# Reading side-chain edits in a minibinder for Asterias TCTP

The target is the translationally-controlled tumor protein (TCTP) homolog of the starfish Asterias, or possibly one domain of it.

Target sequence: MIIFKDKNSGAEMFTDATKYTLVDDVVYEVEGKIITVKDDMSNVNIGANESQEEASEGLEEGMKRGVNVVIYSRLEELTDYAKYTVEQYMKYMKSYMKTLALPEDAEEKAALQKKISGYLNKALGKKWKNLEKFDQFYGEGAGNDPEKLPMVVLLNYREEDDTPYLVYFKHGLIEEKV

The site spans helices and loops. It includes the target loop around Tyr81, the helix from Val86 to Lys98, and patches near Ser117, Lys127, Tyr138 and Glu147, mixing nonpolar surface with charged side chains.

The 70-residue binder meets it with two helices and a long trailing loop.

Starting sequence: QRAALRRRLAEVRRRIASGGVSERELEELRREERVYRIADSHFRIIDEEFGPNAAGLDPDNIDFDSPPPQ

The two are predicted to dock like this:
């Protein structure tokens, strides 16, 4: 099993037990699904306790509903004043880019940076106005090193089928075999 | 935004200290306190790097290799 961790914080982000796709060699898009689990599911293994939504039954108190990857990796949602605005996200990305494990060769580095900006332009639209459609998350260990910017994980839904997907920058991740 | 974040953080901390909330509410307040505290530290790093002279950044034409602001 491979665990993908935030290079800057050490936070677990996702594993190779999830379905993911590498886009333009710069972004992992991780496919999620909506699940309902009990609040005491801190020891839930991947794939365990997954359920189809049951609309006819009310959720018991102590039940938690959300995207499986968010729940299993204990991602912390950035809400309200903690959520990055377009201006803040642009400043963030410029600073965060410097921390990525990009090639030292200037031509290769520039090519990958262009692919990253191309991805963001496509996903977020003109002036990145569609950033507001994405939910934003830190990994659980984001506060471990206050001097390093952690990865901000983005979550959105596919227009065609409302499938949730999460966006991770490949060069901000390290792989740990366990 | 940081001023508003820091005011909200102070309010959350006051509610935690007052003890007049349920265990479920307390758990949510502690989660909110953690997230706001971490976000404040990271917004500080960004503000210190870019300062008031970050005007002119354009998402559509962002240059990741541009020299530091000063």
């Amino acid at each position: 099993m491979i665990i993908f961790k935030d290079k800057n914080s050490g936070a677990e982000m996702f594993t190779d037990a999830t379905k993911y796709t590498l886009v333009d060699d710069v972004v992992y898009e991780v496919e999620g699904k909506i699940i309902t689990v009990k609040d005491d599911m801190s020891n839930v293994n991947i794939g365990a306790n997954e359920s189809q939504e049951e609309a006819s039954e009310g959720l018991e108190e102590g039940m938690k509903r959300g995207v499986n990857v968010v729940i299993y990796s204990r991602l912390e949602e950035l809400t309200d004043y903690a959520k990055y605005t377009v201006e803040q996200y642009m400043k963030y990305m410029k600073s965060y880019m410097k921390t990525l494990a990009l090639p030292e060769d200037a031509e290769e580095k520039a090519a990958l940076q262009k692919k990253i900006s191309g991805y963001l332009n496509k996903a977020l639209g003109k002036k990145w106005k569609n950033l507001e459609k994405f939910d934003q998350f830190y990994g659980e260990g984001a506060g471990n090193d206050p001097e390093k910017l952690p990865m901000v994980v983005l979550l959105n839904y596919r227009e065609e089928d409302d499938t949730p997907y999460l966006v991770y920058f490949k060069h901000g991740l390290i792989e740990e075999k366990v | 935004q940081r001023a508003a974040l820091r005011r909200r953080l102070a309010e959350v901390r006051r509610r935690i200290a007052s003890g007049g909330v349920s265990e479920r509410e307390l758990e949510e307040l502690r989660r909110e306190e953690r997230v706001y505290r971490i976000a404040d530290s990271h917004f500080r790093i960004i503000d210190e790097e870019f300062g008031p002279n970050a005007a002119g950044l354009d998402p559509d034409n962002i240059d990741f290799d541009s020299p530091p602001p000063q």

Structures and outcomes here are all computed predictions, not measurements. Each mutant is made from the reference, the best design so far, and its edits carry forward only if it scores above that reference. Below, residues belong to the binder unless marked as the target's.

## 1. L5W and Y36I

Problem: What follows from L5W in the first helix and Y36I in the second?

Solution: The mutant scores below the reference. Leu5 originally rests against target Tyr81, while Tyr36 hydrogen-bonds to target Asp80 and touches target Ala82. Isoleucine's side chain cannot form that bond, but the mutant has no reliable modeled placement, so the cause remains uncertain.

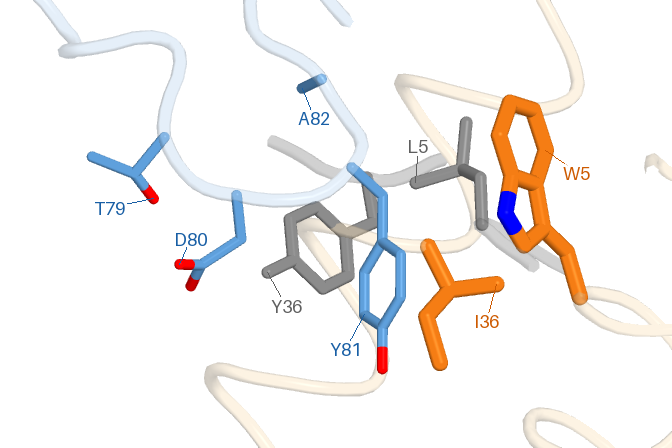
Y36I and L5W near target Asp80, Tyr81 and Ala82, with old side chains gray, new ones orange and target residues blue. Only one of the repeated predictions is pictured each time, with dashes for its possible hydrogen bonds; the text follows the consensus of the predictions, so the two can differ.

## 2. Q1R and I45T

Problem: How do Q1R at the amino terminus and I45T in the second helix fare?

Solution: They are predicted to be harmless, without benefit. Like Gln1, Arg1 hydrogen-bonds to the backbone of the target loop around Lys83. Thr45 trades isoleucine's contacts with target Glu147 and Leu149 for target Pro146, and His42 switches hydrogen-bond partners. The exchanges may roughly cancel.

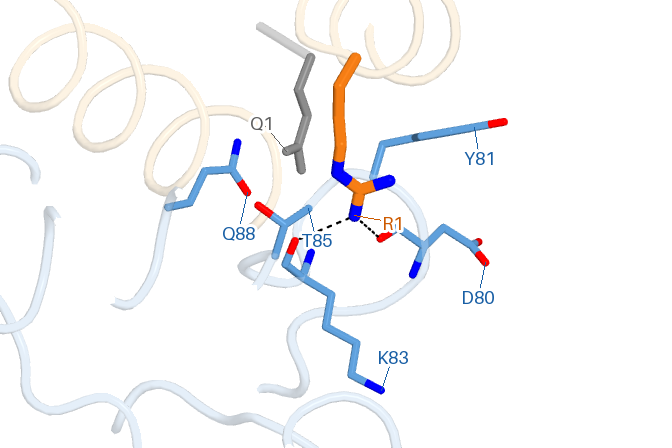
Q1R beside target Asp80, Tyr81, Lys83 and Thr85.

## 3. R34I and A54V

Problem: What happens with R34I in the second helix and A54V in the trailing loop?

Solution: The pair is computed to be unfavorable. Arg34's salt bridge to target Glu76 disappears, along with neighboring Val35's packing. Val54 reaches target Lys91 better than alanine does, but apparently not enough to compensate.

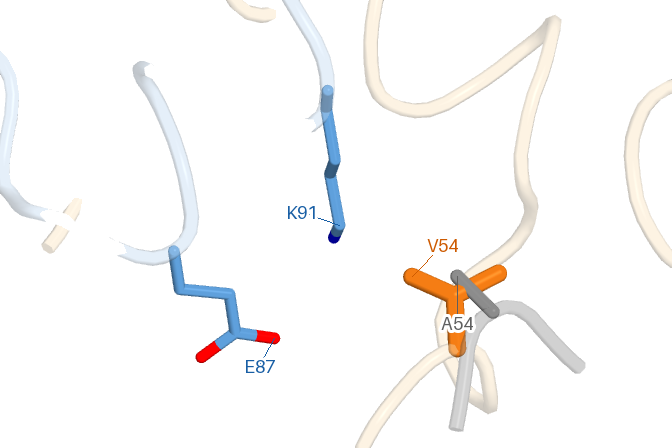
A54V near target Glu87 and Lys91.

## 4. L5K and F50L

Problem: How does the binder respond to L5K with F50L, at the second helix's end?

Solution: These edits are expected to reduce affinity. They replace the leucine against target Tyr81 and the ring lying along target Lys91 and Lys94. Lysine's hydrocarbon stem makes a good packing surface, which Leu50 might cover less well, though the mutant's binding geometry is unresolved.

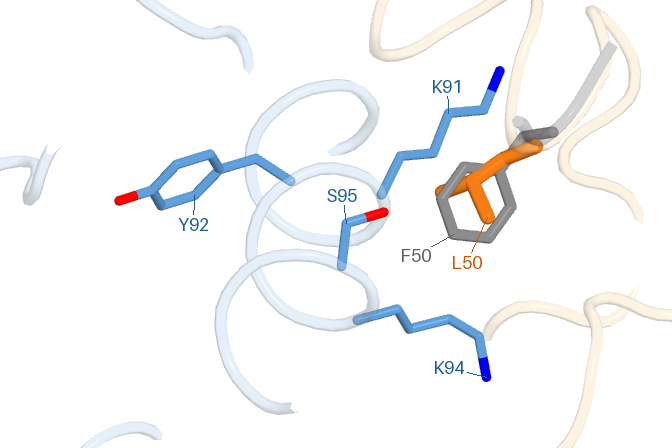
F50L beside target Lys91, Lys94 and Ser95.

## 5. D60E and D65I

Problem: What do the loop edits D60E and D65I do?

Solution: The mutant scores about level with the reference. Glu60 gives up aspartate's salt bridge and hydrogen bond to target Lys127. Ile65 exchanges polar links to target Lys109 and Gln113 for packing against target Ala110. Those links may contribute little overall, perhaps because water competes for them.

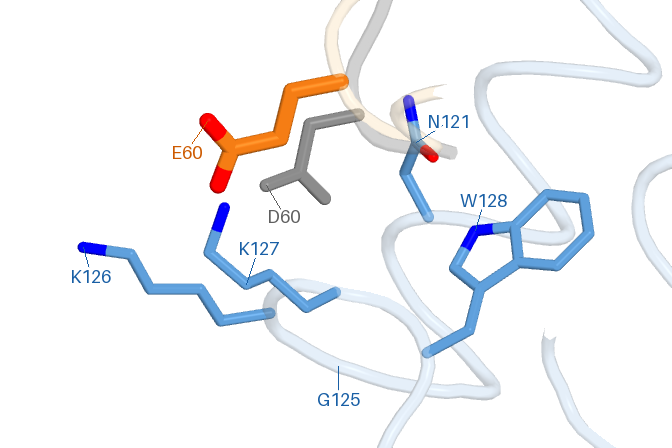
D60E near target Lys126, Lys127 and Trp128.

## 6. R8L and A39L

Problem: What comes of placing a leucine in each helix, through R8L and A39L?

Solution: This is predicted to be very harmful. In the reference, Arg8 lies against target Tyr81 and Ala39 against target Ala82. Leucine could fit poorly at either position, but without a dependable model of the complex, contacts cannot explain the drop.

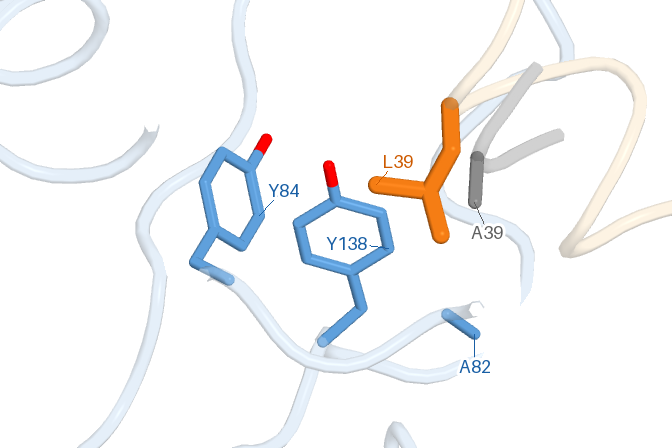
A39L facing target Ala82, Tyr84 and Tyr138.

## 7. Q1H and F50H

Problem: How do the histidines of Q1H and F50H compare with the originals?

Solution: Expected affinity is essentially unchanged. His1 preserves hydrogen bonds to the backbone of target Tyr81 and Lys83. His50 still lies along target Lys91 and Lys94, and its new hydrogen bonds include one to target Ser95. A polar ring seems an adequate stand-in for phenylalanine here.

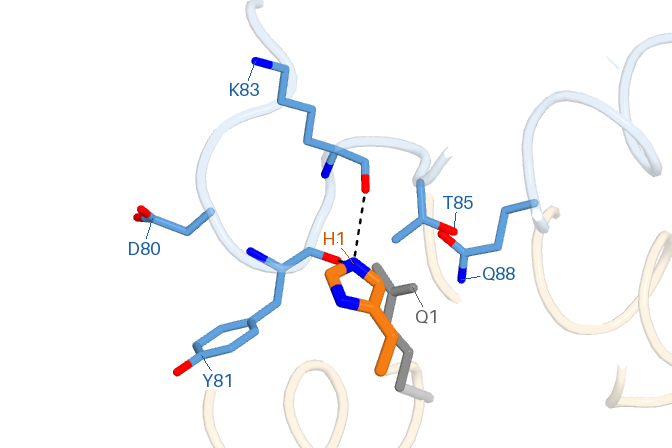
Q1H beside target Tyr81, Lys83, Thr85 and Gln88.

## 8. L5R and A39Q

Problem: What is the effect of the polar replacements L5R and A39Q?

Solution: The combination is computed to be neutral. Arg5 maintains packing against target Tyr81, while Gln39 hydrogen-bonds to target Tyr138 and the backbone of target Ala82. Nearby Val35 and Phe43 lose some packing, possibly offsetting those gains.

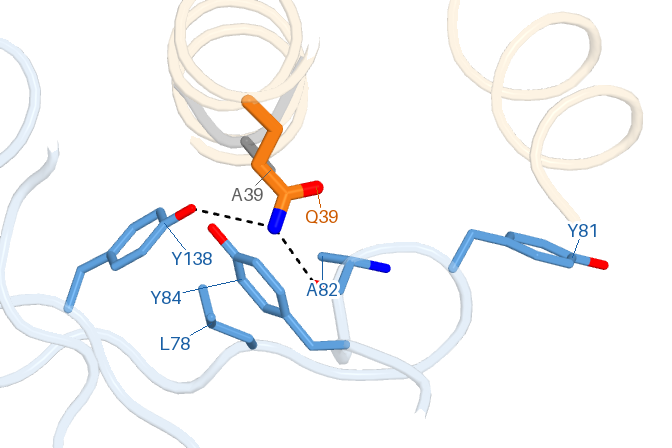
A39Q among target Leu78, Ala82 and Tyr138.

## 9. R8W and A39Y

Problem: How do the aromatic replacements R8W and A39Y perform?

Solution: They score below the reference. Large rings replace the side chains touching target Tyr81 and Ala82, and the binder can no longer be placed with confidence. Crowding is plausible, but remains an inference.

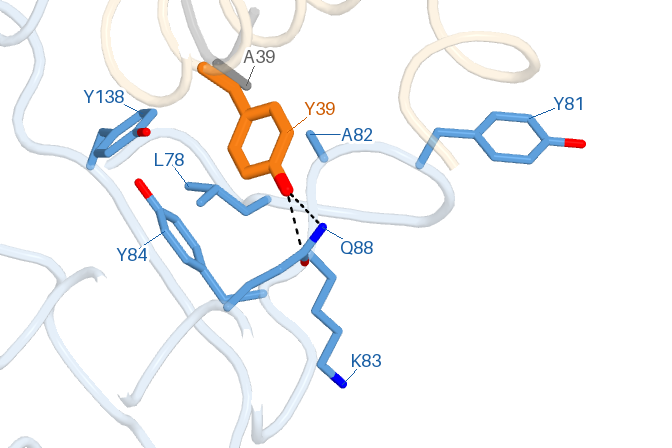
A39Y near target Tyr81, Ala82, Tyr84 and Tyr138.

## 10. R8Y and I46K

Problem: What results from R8Y together with I46K in the second helix?

Solution: Reduced affinity is expected. Arg8 starts against target Tyr81, and Ile46 nestles among target Tyr84, Lys91, Tyr92 and Leu149. A positive charge in that largely nonpolar pocket, beside a target lysine, could be costly. The mutant's uncertain placement leaves this unconfirmed.

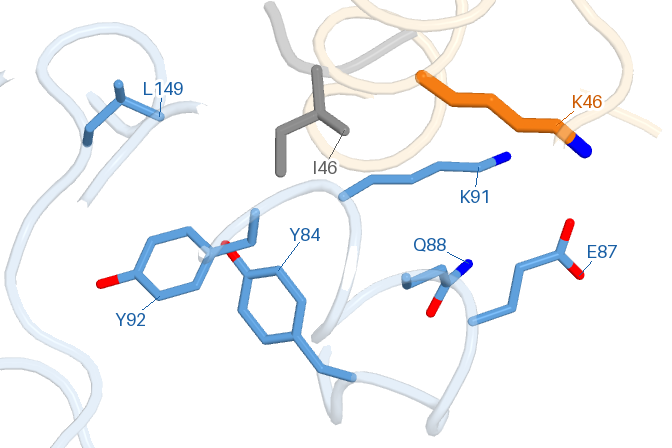
I46K among target Tyr84, Lys91, Tyr92 and Leu149.

## 11. R8V and A39I

Problem: Where do the branched side chains of R8V and A39I leave the design?

Solution: It scores much like the reference. Val8 still touches target Tyr81. Ile39 extends from target Ala82 to target Leu78 and Tyr138, while Val35 loses its contacts. Since isoleucine and glutamine both fit, size at position 39 cannot by itself explain mutant 6.

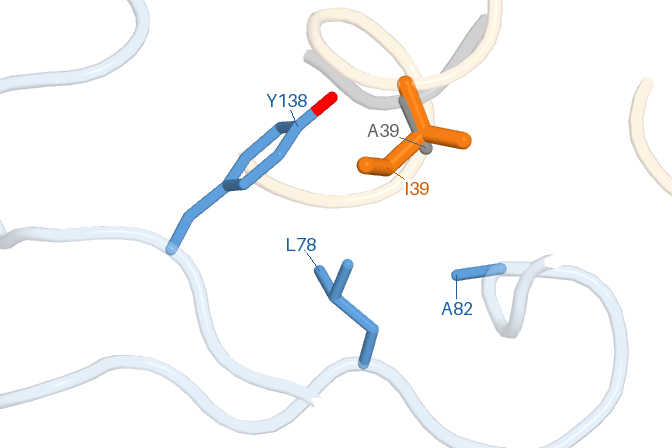
A39I beside target Leu78, Ala82 and Tyr138.

## 12. I46L and F64W

Problem: What happens when I46L accompanies F64W in the trailing loop?

Solution: The pair is expected to enhance affinity, and this mutant becomes the reference. Trp64 keeps phenylalanine's packing against target Met93, Lys94, Met97 and Gln113, and adds a hydrogen bond to target Ser117. Tryptophan's broad ring and NH donor plausibly suit this partly polar pocket.

Leu46 leaves target Tyr84 but retains isoleucine's other partners. Meanwhile, target Lys91 gains a salt bridge with Asp47 and hydrogen bonds to the backbone of Gly51 and Pro52. Either edit, or both, could supply the benefit.

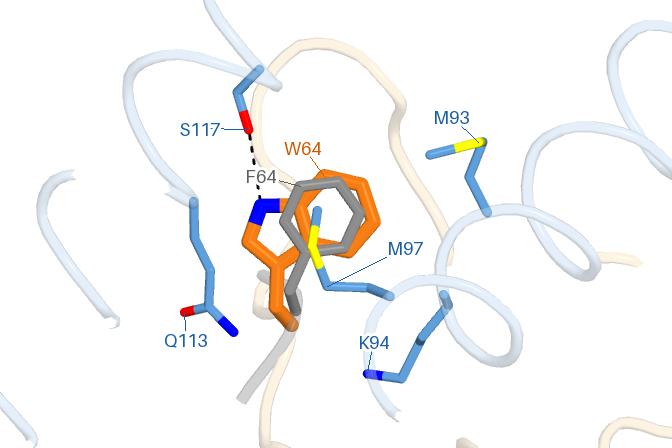
F64W among target Met93, Lys94, Met97, Gln113 and Ser117.

## 13. A39P and D60E

Problem: How does the new reference respond to A39P and D60E?

Solution: The edits are computed to be strongly unfavorable. Beforehand, Ala39 touches target Ala82 and Asp60 pairs with target Lys127; afterward, no trustworthy arrangement emerges. Proline is the likelier cause, since it interrupts helical hydrogen bonding and D60E is tolerated in mutant 5.

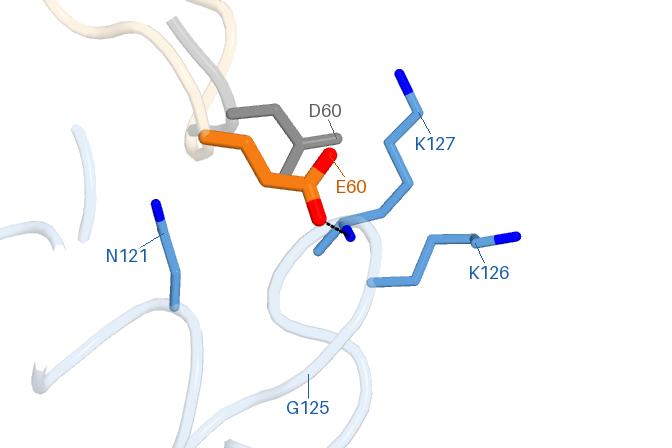
D60E beside target Gly125, Lys126 and Lys127.

## 14. R34Y and I45F

Problem: What do R34Y and I45F bring to the second helix?

Solution: Predicted affinity stays about the same. Tyr34 replaces the salt bridge to target Glu76 with hydrogen bonds to the backbone of target Gly141 and Ala142. Phe45 shifts packing from target Glu147 to target Pro146 and Leu149. These look like even trades.

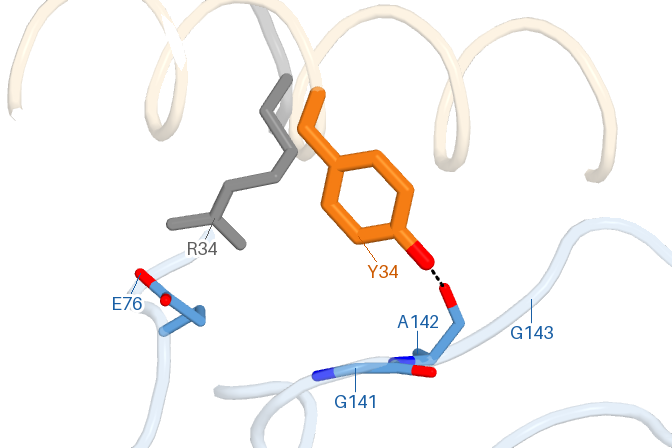
R34Y near target Glu76, Gly141 and Ala142.

## 15. P52I and W64Q

Problem: How does the design fare with the loop edits P52I and W64Q?

Solution: It scores far below the reference. Ile52 retains the backbone hydrogen bond to target Lys91. Gln64, however, loses all of tryptophan's packing, offering only a backbone hydrogen bond to target Lys94, and neighboring loop contacts rearrange. Removing the ring from its pocket is the likeliest explanation.

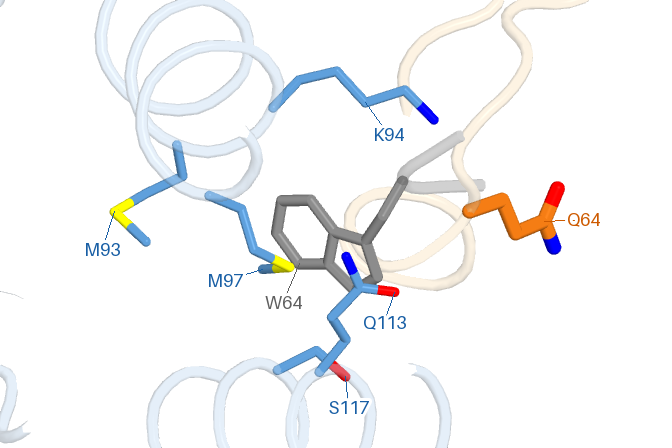
W64Q near target Met93, Lys94, Met97 and Ser117.

## 16. Q1W and P59Y

Problem: What follows from Q1W combined with P59Y in the trailing loop?

Solution: A large reduction in affinity is expected. Trp1 loses glutamine's hydrogen bonds to target Lys83 and Thr85. Tyr59 reaches target Val86 and Glu87 but lacks proline's contact with target Trp128, while Asp58's salt bridge and Trp64's hydrogen bond vanish. The bulkier residues may unsettle both regions.

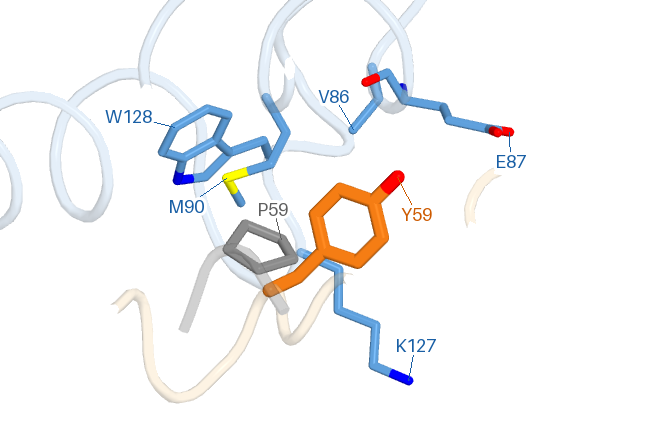
P59Y among target Val86, Glu87, Met90 and Trp128.

## 17. P52W and P59N

Problem: What happens when P52W and P59N replace two loop prolines?

Solution: The change is predicted to be harmful. Trp52 loses the backbone hydrogen bond to target Lys91, and Trp64 loses its bond to target Ser117. Asn59 keeps proline's partners, target Met90, Lys127 and Trp128. Because proline restricts the backbone, a floppier loop may also contribute.

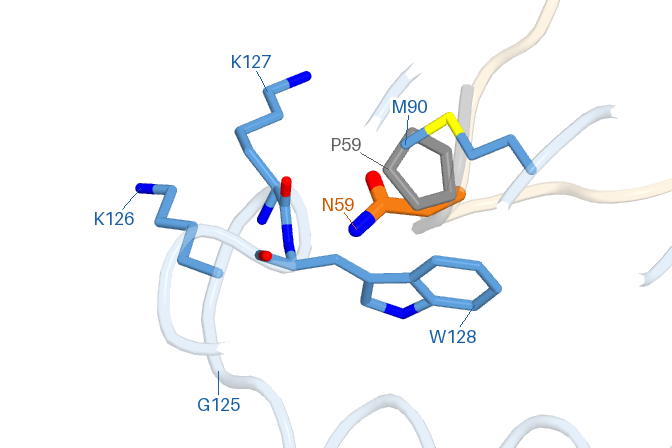
P59N beside target Met90, Lys127 and Trp128.

## 18. I45R and N53G

Problem: What is the effect of I45R in the second helix with N53G in the loop?

Solution: The pair is computed to be favorable and joins the reference. Where isoleucine merely touches target Glu147, Arg45 adds a salt bridge and also rests against target Pro146. Asn53 only grazes target Lys91, whereas Gly53 hydrogen-bonds to it through the backbone. Charge pairing and glycine's conformational freedom may both help; their contributions are not separated.

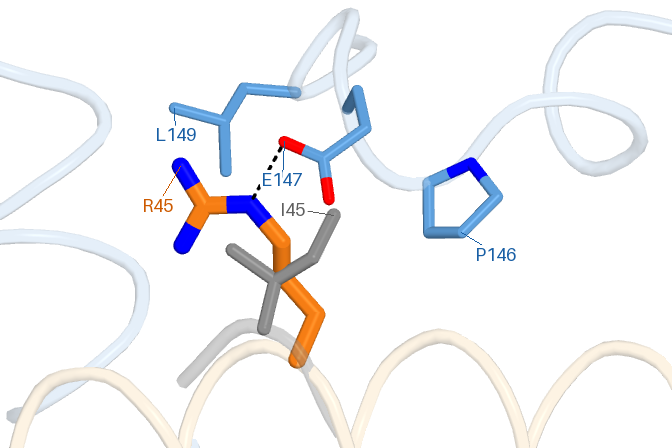
I45R beside target Pro146, Glu147 and Leu149.

## The resulting design

Mutant 18 is the best overall. It carries I45R, I46L, N53G and F64W, scores far above the start, and has a confidently predicted interface.

Final sequence: QRAALRRRLAEVRRRIASGGVSERELEELRREERVYRIADSHFRRLDEEFGPGAAGLDPDNIDWDSPPPQ

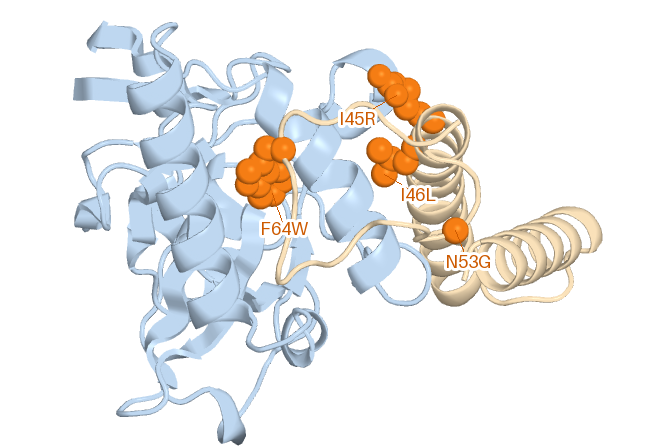
The final complex, with the target pale blue, the binder pale orange and side chains that differ from the start as orange spheres.

## What this target wants

The predictions favor nonpolar packing along the target helix around Lys91, supplied by Phe43, Leu46, Leu57 and a ring at position 50. They also favor a large aromatic at 64, with tryptophan able to hydrogen-bond to target Ser117, and keeping Pro59 against target Trp128.

Around that core, the favored design offers a positive side chain at 45 for target Glu147, and meets target Lys91 with Asp47 and the backbone of Gly51 and Gly53. Position 1 accepts several polar side chains, while 39 accepts alanine, glutamine or isoleucine.

The predictions discourage proline, leucine or tyrosine at 39, lysine at 46, replacing Pro59, and removing the ring at 64. Each warning comes from paired edits, so the partner edit may share the blame.